Client: The target is large ribosomal subunit protein bL9 from Cytophaga hutchinsonii. Its site mixes exposed aromatic and aliphatic side chains with charged ones. How does a binder cover the greasy part while accommodating the charges?

Target sequence: MEVILKEDIKGLGYKNDLVQVKAGYGNNFLIPRGYAINATVSAKKVVAENIKQAAHKAEKLKKDAVATSEKIAGLALEIAAKVGDTGKIFGAVTSLQISDALAKKGISVDRKKIAFKGDVKDAGEHTALIDLHKEVKVELKFTVVAE

Starting minibinder, 77 residues: GESEELREKRYDEAWVRIGEEFKKAVAEKEAEIGEGDLEKEAILKELKNSLLAKLSKAENAEEIEKYFQEFLKALAQ

Backbone model:
């Protein structure tokens, strides 16, 4: 059976997703516990219409994400870390450090939307991948420097 | 083995029973945690989500019971 999720459930789907589940699970657990509703033709039409009504808002969000990506593409950040004699860093460079550094530049990005391109084990230049929007991804260049 | 009707009945009954037990177990854990303990609340949500994802893959009453018992064990730690 198909259900529409009422909340984000890691490993199952996001809020408002159409998810295929076994009928017993949907009818006797998910729906009575408030995690989902039945994906009736009427419920699907309401979700589709809400998406259309949000078209202008979604376009603004995409435009804002594009503007943010342009600011990020022009940045070069420095992240301080303890570095050994061989150029290896002690510990980890975290997405929180990247988020905080962006915030100091006036750019607000949720740390959960930040990933690293490869392993960050050495001082020098690295790249983070920032997911600003479903259709807007940007690379952020940063340099790990010795404290 | 069992007829298909009996197997489906046991499967559906397992969902209903587990749903009630899940409600009780979560309510008890929420009362134990108390309000404002954000770290413990996040751990509980992670445990609930892990169970919900595992239950989506359960093929029979035995798997439903297994995944739920694992959840209860993790919840009681």
């Amino acid at each position: 059976m198909e259900v529409i999720l009422k909340e984000d459930i890691k490993g199952l789907g996001y809020k408002n997703d159409l998810v295929q589940v076994k009928a017993g699970y949907g009818n006797n657990f998910l729906i009575p516990r408030g995690y989902a509703i039945n994906a009736t033709v009427s419920a699907k039409k309401v979700v589709a219409e809400n998406i259309k009504q949000a078209a202008h808002k979604a376009e603004k969000l995409k435009k804002d994400a594009v503007a943010t990506s342009e600011k990020i593409a022009g940045l070069a950040l420095e992240i301080a870390a303890k570095v050994g004699d061989t150029g290896k860093i002690f510990g980890a460079v975290t997405s929180l450090q990247i988020s905080d550094a962006l915030a100091k530049k006036g750019i607000s990005v949720d740390r959960k939307k930040i990933a690293f391109k490869g392993d960050v084990k050495d001082a020098g230049e690295h790249t983070a991948l920032i997911d600003l929007h479903k259709e807007v991804k940007v690379e952020l260049k940063f340099t790990v420097v010795a404290e | 083995g069992e007829s298909e009707e009996l197997r489906e009945k046991r499967y559906d009954e397992a969902w209903v029973r587990i749903g009630e037990e899940f409600k009780k177990a979560v309510a008890e854990k929420e009362a134990e945690i108390g309000e404002g303990d954000l770290e413990k609340e996040a751990i509980l949500k992670e445990l609930k989500n892990s169970l919900l994802a595992k239950l989506s893959k359960a093929e029979n009453a035995e798997e439903i019971e297994k995944y739920f018992q694992e959840f209860l064990k993790a919840l009681a730690q």

Consultant: This binder lays two helices across the site. Its structures are computed, and every effect on binding comes from a calculation rather than an experiment. Each variant carries changes to the binder and is compared with the parent, the best design so far.

Client: In helix 2, Leu52 rests against target Ile9, Phe29 and Tyr35, with a backbone hydrogen bond to Tyr25. What does p.Leu52Val do?

Consultant: It is predicted to be deleterious, so leucine stays. Valine keeps those partners and binder Phe22 gains target Arg33, but binder Ala53 loses target Gly11. The shorter side chain probably fills this hydrophobic patch less well.

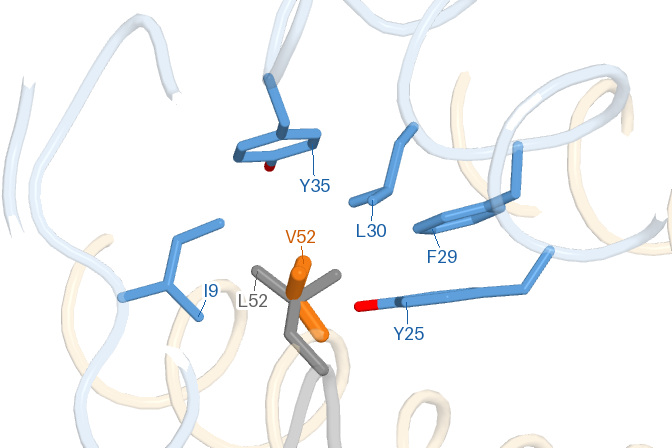
The change p.Leu52Val, with the old side chain gray, the new one orange, and target residues including Ile9, Phe29 and Tyr35 blue. The close-ups each come from a single predicted structure, whose polar contacts are dashed; the discussion ignores those that don't recur across predictions.

Client: What about p.Asp12Glu, p.Glu20Asp and p.Phe22His in helix 1? Asp12 grazes target Gly24 and Asn28, Glu20 forms a salt bridge with target Arg33, and Phe22 lies against target Phe29 and Tyr35.

Consultant: Together they are predicted to be neutral, and are not kept. His22 retains the packing and hydrogen-bonds to target Tyr35, while Asp20 only brushes target Arg33 and Glu12 skims target Asn28. The new bond may offset the lost bridge.

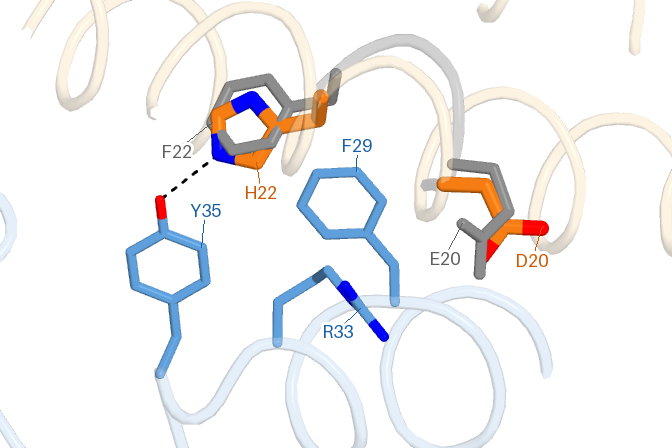
The changes p.Phe22His and p.Glu20Asp beside target Phe29, Arg33 and Tyr35.

Client: And p.Lys48Glu, p.Asn49Asp and p.Leu52Phe? Lys48 hardly reaches target Tyr35, Asn49 contacts target Ile9, and Leu52 occupies the hydrophobic patch.

Consultant: Predicted binding is far weaker, and no reliable bound arrangement emerges. Added negative charge near target Glu7 and Asp8, or the bulky ring, could contribute, but their effects cannot be separated.

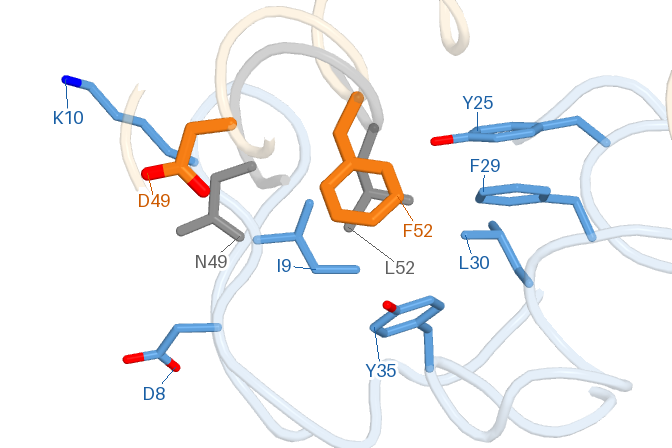
The changes p.Leu52Phe and p.Asn49Asp with target Asp8, Ile9, Phe29 and Tyr35.

Client: How do p.Asp12Asn, p.Phe22Tyr and p.Ser56Leu fare? Asp12 skims target Gly24 and Asn28, Phe22 meets target Phe29 and Tyr35, and Ser56 touches target Tyr25.

Consultant: The calculation favors this variant, which becomes the parent. Tyr22 keeps the aromatic packing, reaches target Arg33 and hydrogen-bonds to Tyr35. Leu56 spreads over target Leu12, Val21 and Tyr25, while Asn12 stays peripheral. The hydroxyl or the added nonpolar contact may help, though no change is isolated.

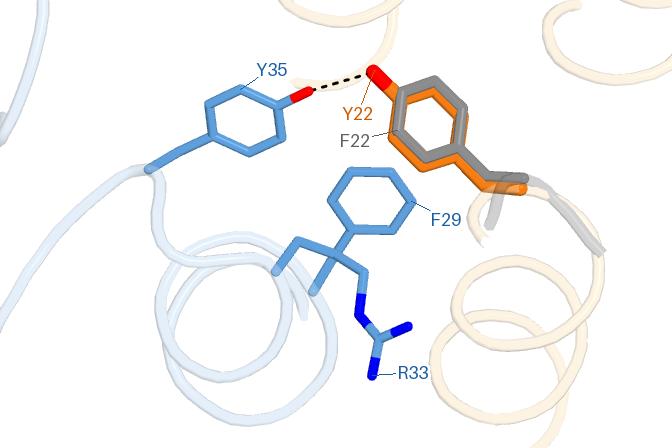
The change p.Phe22Tyr among target Phe29, Arg33 and Tyr35.

Client: What of p.Leu52Phe alone, where leucine meets target Ile9, Tyr25, Phe29 and Tyr35?

Consultant: This is expected to be a weaker binder. Phenylalanine has the same partners, but binder Tyr22 loses target Arg33. With valine also disfavored, the patch seems to select for shape as well as hydrophobicity.

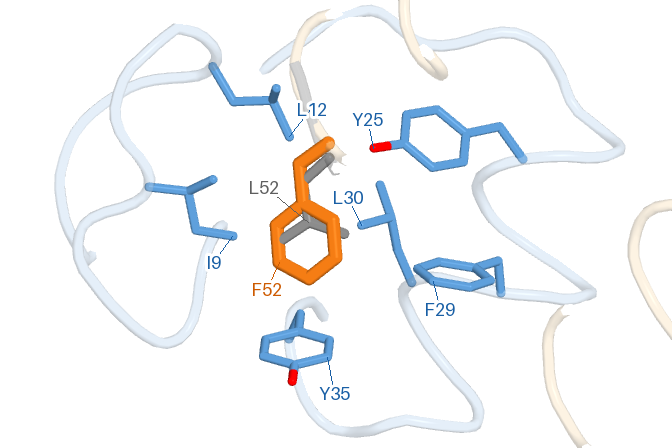
The change p.Leu52Phe with target Ile9, Tyr25, Phe29 and Tyr35.

Client: Leu56 covers target Leu12, Val21 and Tyr25. What happens with p.Leu56His?

Consultant: It is predicted to be harmless, though the parent stands. Histidine keeps those contacts and adds a backbone hydrogen bond to target Lys22, suggesting that this position has room for polarity.

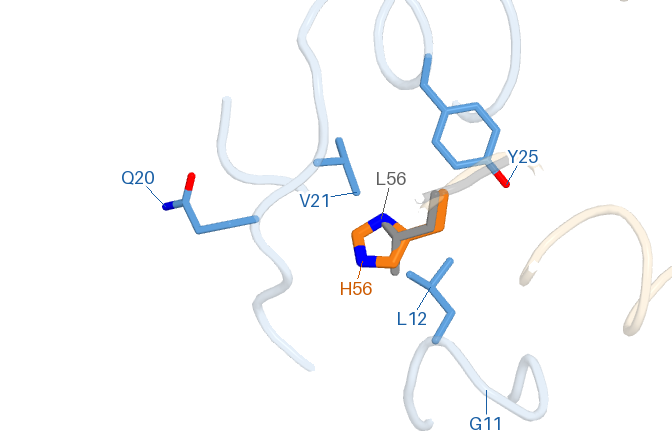
The change p.Leu56His near target Leu12, Val21 and Tyr25.

Client: Lys45, in helix 2, forms a salt bridge with target Glu7. What about p.Lys45Glu?

Consultant: The calculation disfavors it, so lysine remains. Glu45 puts a negative charge beside target Glu7, probably turning attraction into repulsion.

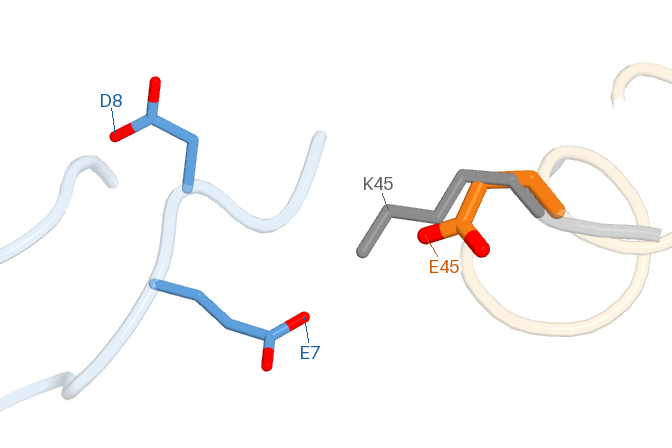
The change p.Lys45Glu beside target Glu7 and Asp8.

Client: Consider p.Tyr22Asp, p.Leu52Ile and p.Leu56Ala. Tyr22 and Leu52 share target Phe29 and Tyr35, while Leu56 contacts target Leu12, Val21 and Tyr25.

Consultant: The set is predicted to be severely deleterious. The binder cannot be placed with confidence, so its new contacts are unknown. Removing a ring while reshaping or trimming both leucines plausibly sacrifices too much packing.

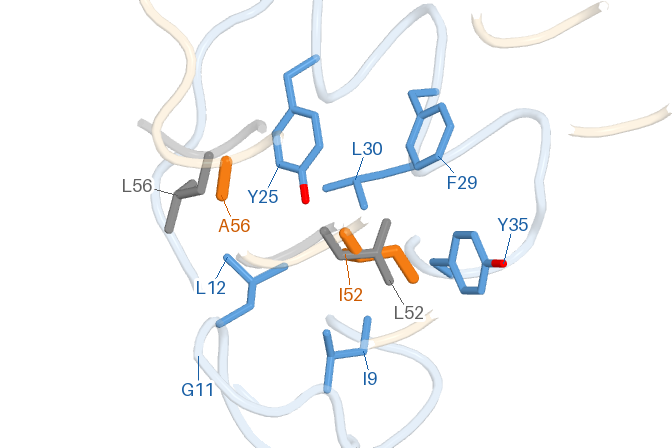
The changes p.Leu52Ile and p.Leu56Ala with target Ile9, Leu12, Tyr25 and Phe29.

Client: And p.Tyr22Glu, p.Asn49Trp and p.Leu52Phe? Tyr22 touches target Phe29, Arg33 and Tyr35, Asn49 meets target Ile9 and Lys10, and Leu52 sits in its patch.

Consultant: Predicted binding is weaker. Glu22 trades its packing for a salt bridge to target Arg33, Trp49 adds target Tyr35, and Phe52 adds target Leu30. Binder Lys48 hydrogen-bonds to target Tyr35, but binder Glu20 and Lys45 lose their bridges. The new contacts apparently fail to repay the losses.

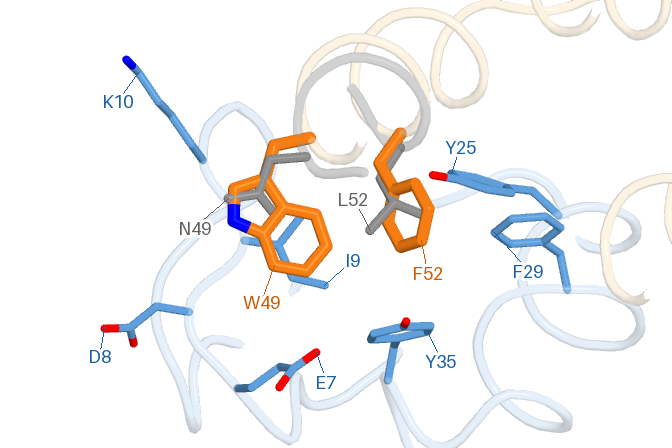
The changes p.Leu52Phe and p.Asn49Trp with target Ile9, Lys10, Phe29 and Tyr35.

Client: Glu59, in a binder loop, just brushes target Lys22. Does p.Glu59Gln matter?

Consultant: It is predicted to be neutral and is not adopted. Glutamine is equally marginal there, so the charge probably contributes little.

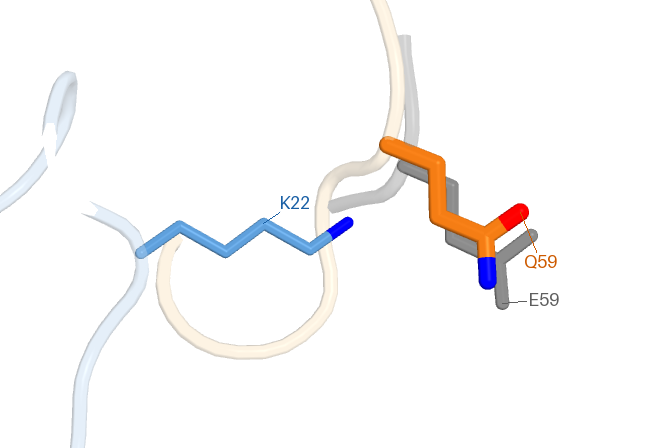
The change p.Glu59Gln near target Lys22.

Client: In helix 1, Trp15 lies over target Gly24, Tyr25, Asn28 and Phe29. What does p.Trp15His do?

Consultant: It is predicted to be beneficial and joins the parent. Histidine keeps the same partners, and binder Tyr11 now rests on target Lys22. A smaller, more polar side chain may suit this partly polar surface and let the helix settle.

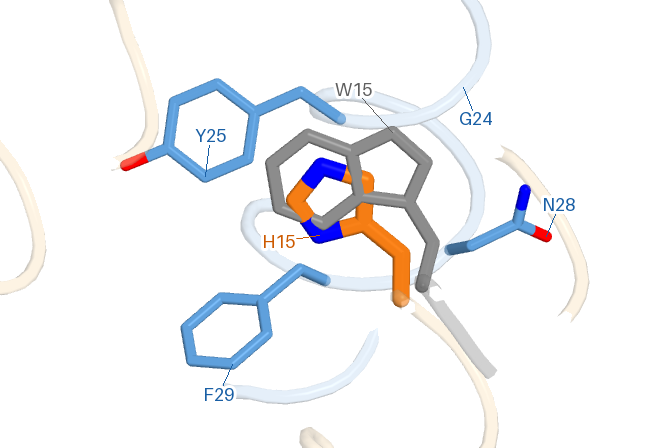
The change p.Trp15His against target Gly24, Tyr25, Asn28 and Phe29.

Client: Ala53, in helix 2, touches target Gly11. How about p.Ala53Val?

Consultant: Predicted binding is about the same, and alanine stays. Valine still meets only that glycine, so its extra bulk seems to find nothing more to cover.

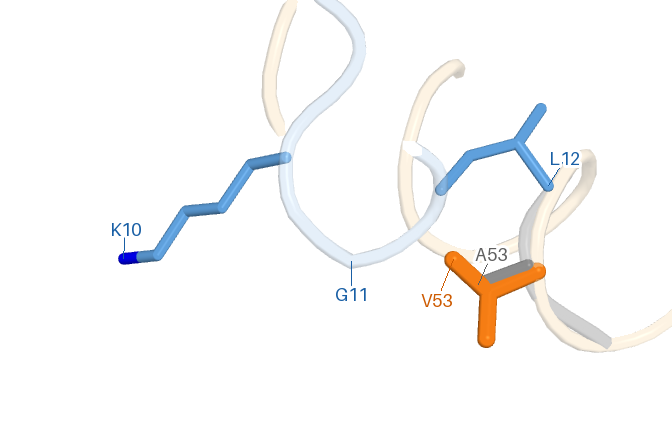
The change p.Ala53Val beside target Lys10, Gly11 and Leu12.

Client: What of p.Val16Ile, p.Tyr22Leu and p.Leu55Tyr? Val16 contacts target Asn28, Tyr22 meets target Phe29, Arg33 and Tyr35, and Leu55 meets target Tyr25 and Phe29.

Consultant: The combination is predicted to be harmful. Ile16 and Tyr55 keep their partners, but Leu22 retains only target Phe29. Binder Asn12 gains a hydrogen bond to target Asn28, while binder Tyr11, His15 and Ile18 lose target Lys22, Gly24 and Phe29, respectively. Losing Tyr22 is a plausible cause, though not an isolated one.

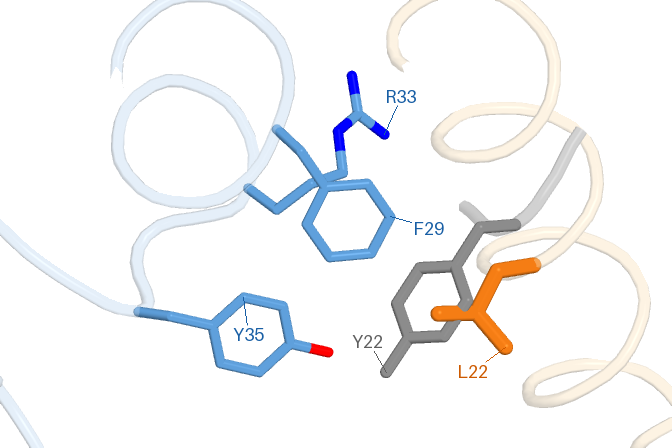
The change p.Tyr22Leu among target Phe29, Arg33 and Tyr35.

Client: Suppose p.Leu56Ser restores the starting residue where leucine covers target Leu12, Val21 and Tyr25?

Consultant: That is predicted to be neutral, and the parent keeps leucine. Serine touches only target Tyr25, so the wider contact appears dispensable. This hints that the earlier joint gain owes more to p.Phe22Tyr or p.Asp12Asn.

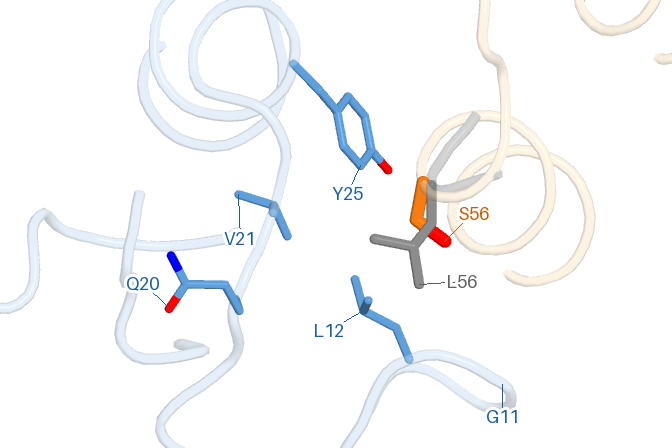
The change p.Leu56Ser near target Leu12, Val21 and Tyr25.

Client: Lys48 makes only glancing contact with target Tyr35. And p.Lys48Met?

Consultant: The calculation has no real preference, so lysine stays. Methionine hardly reaches that ring either. A salt bridge appears between binder Glu59 and target Lys22, without evident benefit.

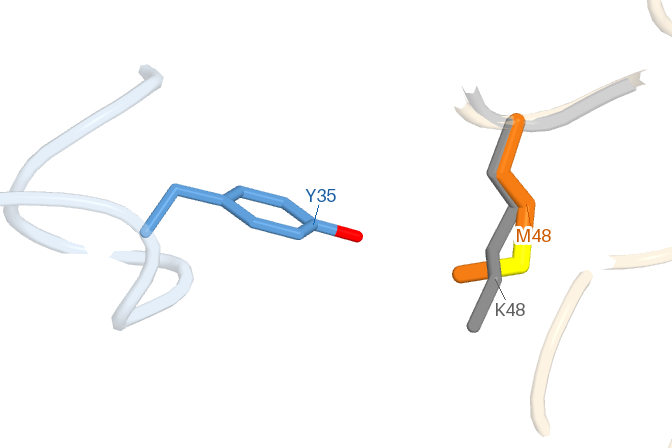
The change p.Lys48Met beside target Tyr35.

Client: His15 lies against target Gly24, Tyr25, Asn28 and Phe29. What about p.His15Asn?

Consultant: It is predicted to be harmless, but is not carried forward. Asparagine loses target Gly24 and holds the rest, which suggests that a modest polar side chain suffices without a ring.

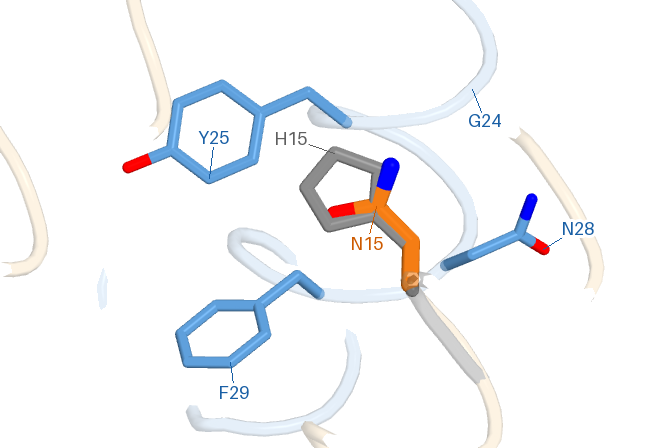
The change p.His15Asn against target Gly24, Tyr25, Asn28 and Phe29.

Client: How do p.Val16Ile, p.Ile18Leu and p.Leu52His fare? Val16 touches target Asn28, Ile18 touches target Phe29, and Leu52 sits among target Ile9, Phe29 and Tyr35.

Consultant: This variant is expected to be a much weaker binder. The new residues keep their partners and only binder Asn49 loses target Ile9, so contacts explain little. Burying polar histidine in the hydrophobic patch may be costly, but the other changes could contribute.

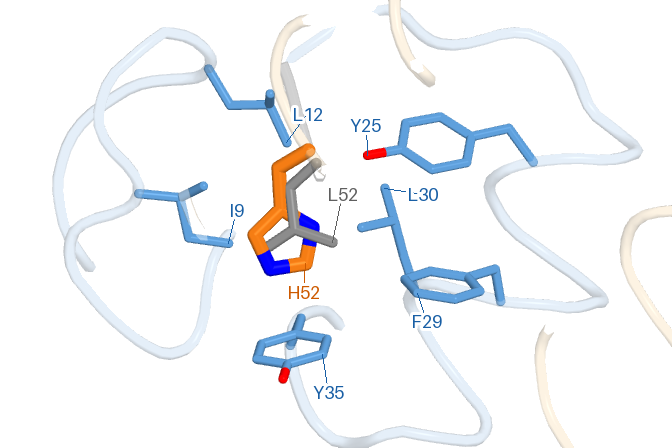
The change p.Leu52His with target Ile9, Tyr25, Phe29 and Tyr35.

Client: And p.Lys23Glu, p.Glu46Asp and p.Leu56Ser? Lys23 lies against the like-charged target Arg33, Glu46 has no stable target contact, and Leu56 covers target Leu12, Val21 and Tyr25.

Consultant: Predicted binding is essentially unchanged, and the parent stands. Glu23 forms a salt bridge with target Arg33, but binder Glu20 and Tyr22 lose their hold on it. Asp46 stays uninvolved, and Ser56 touches only target Tyr25. One bridge seems merely to replace another.

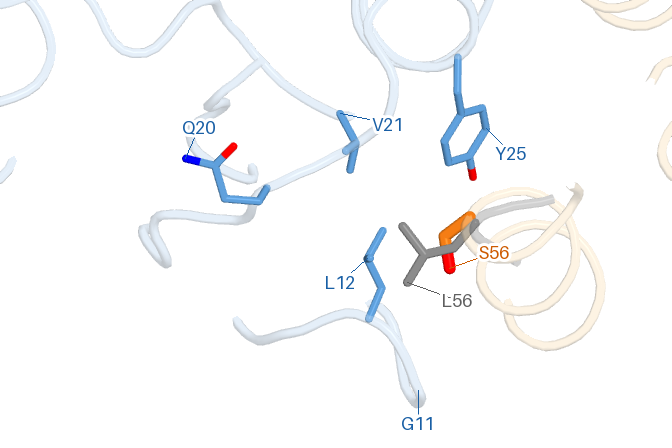
The change p.Leu56Ser with target Leu12, Val21 and Tyr25.

Client: Which design is best overall?

Consultant: The one carrying p.Asp12Asn, p.Trp15His, p.Phe22Tyr and p.Ser56Leu. Its predicted binding is far stronger than the starting design's, and its interface is modelled with confidence.

Final sequence: GESEELREKRYNEAHVRIGEEYKKAVAEKEAEIGEGDLEKEAILKELKNSLLAKLLKAENAEEIEKYFQEFLKALAQ

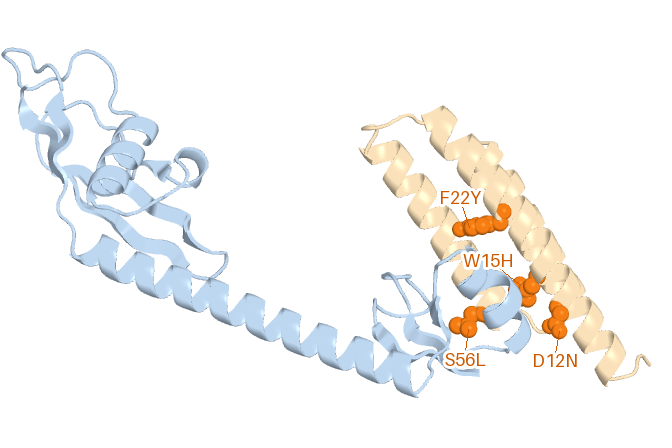
The whole final complex, with the target pale blue, the binder pale orange, and side chains that differ from the start as orange spheres.

Client: So what does this target want from a binder?

Consultant: The predictions favor a closely fitted hydrophobic center, with binder Leu52, supported by Ile18 and Leu55, covering the patch formed by target Ile9, Tyr25, Phe29 and Tyr35. At binder position 22 they lean toward a ring that can also hydrogen-bond to target Tyr35, although that evidence comes from combined changes. At position 15, histidine or asparagine does better than tryptophan. Around this center, binder Lys45 pairs with target Glu7, and binder Glu20 with target Arg33.

Binder positions 48, 53, 56 and 59 tolerate the single changes tried, and extra contacts alone bring no dependable gain. The predictions argue against placing an acid opposite target Glu7, stripping the ring from binder position 22, or replacing binder Leu52 with something smaller, bulkier or polar.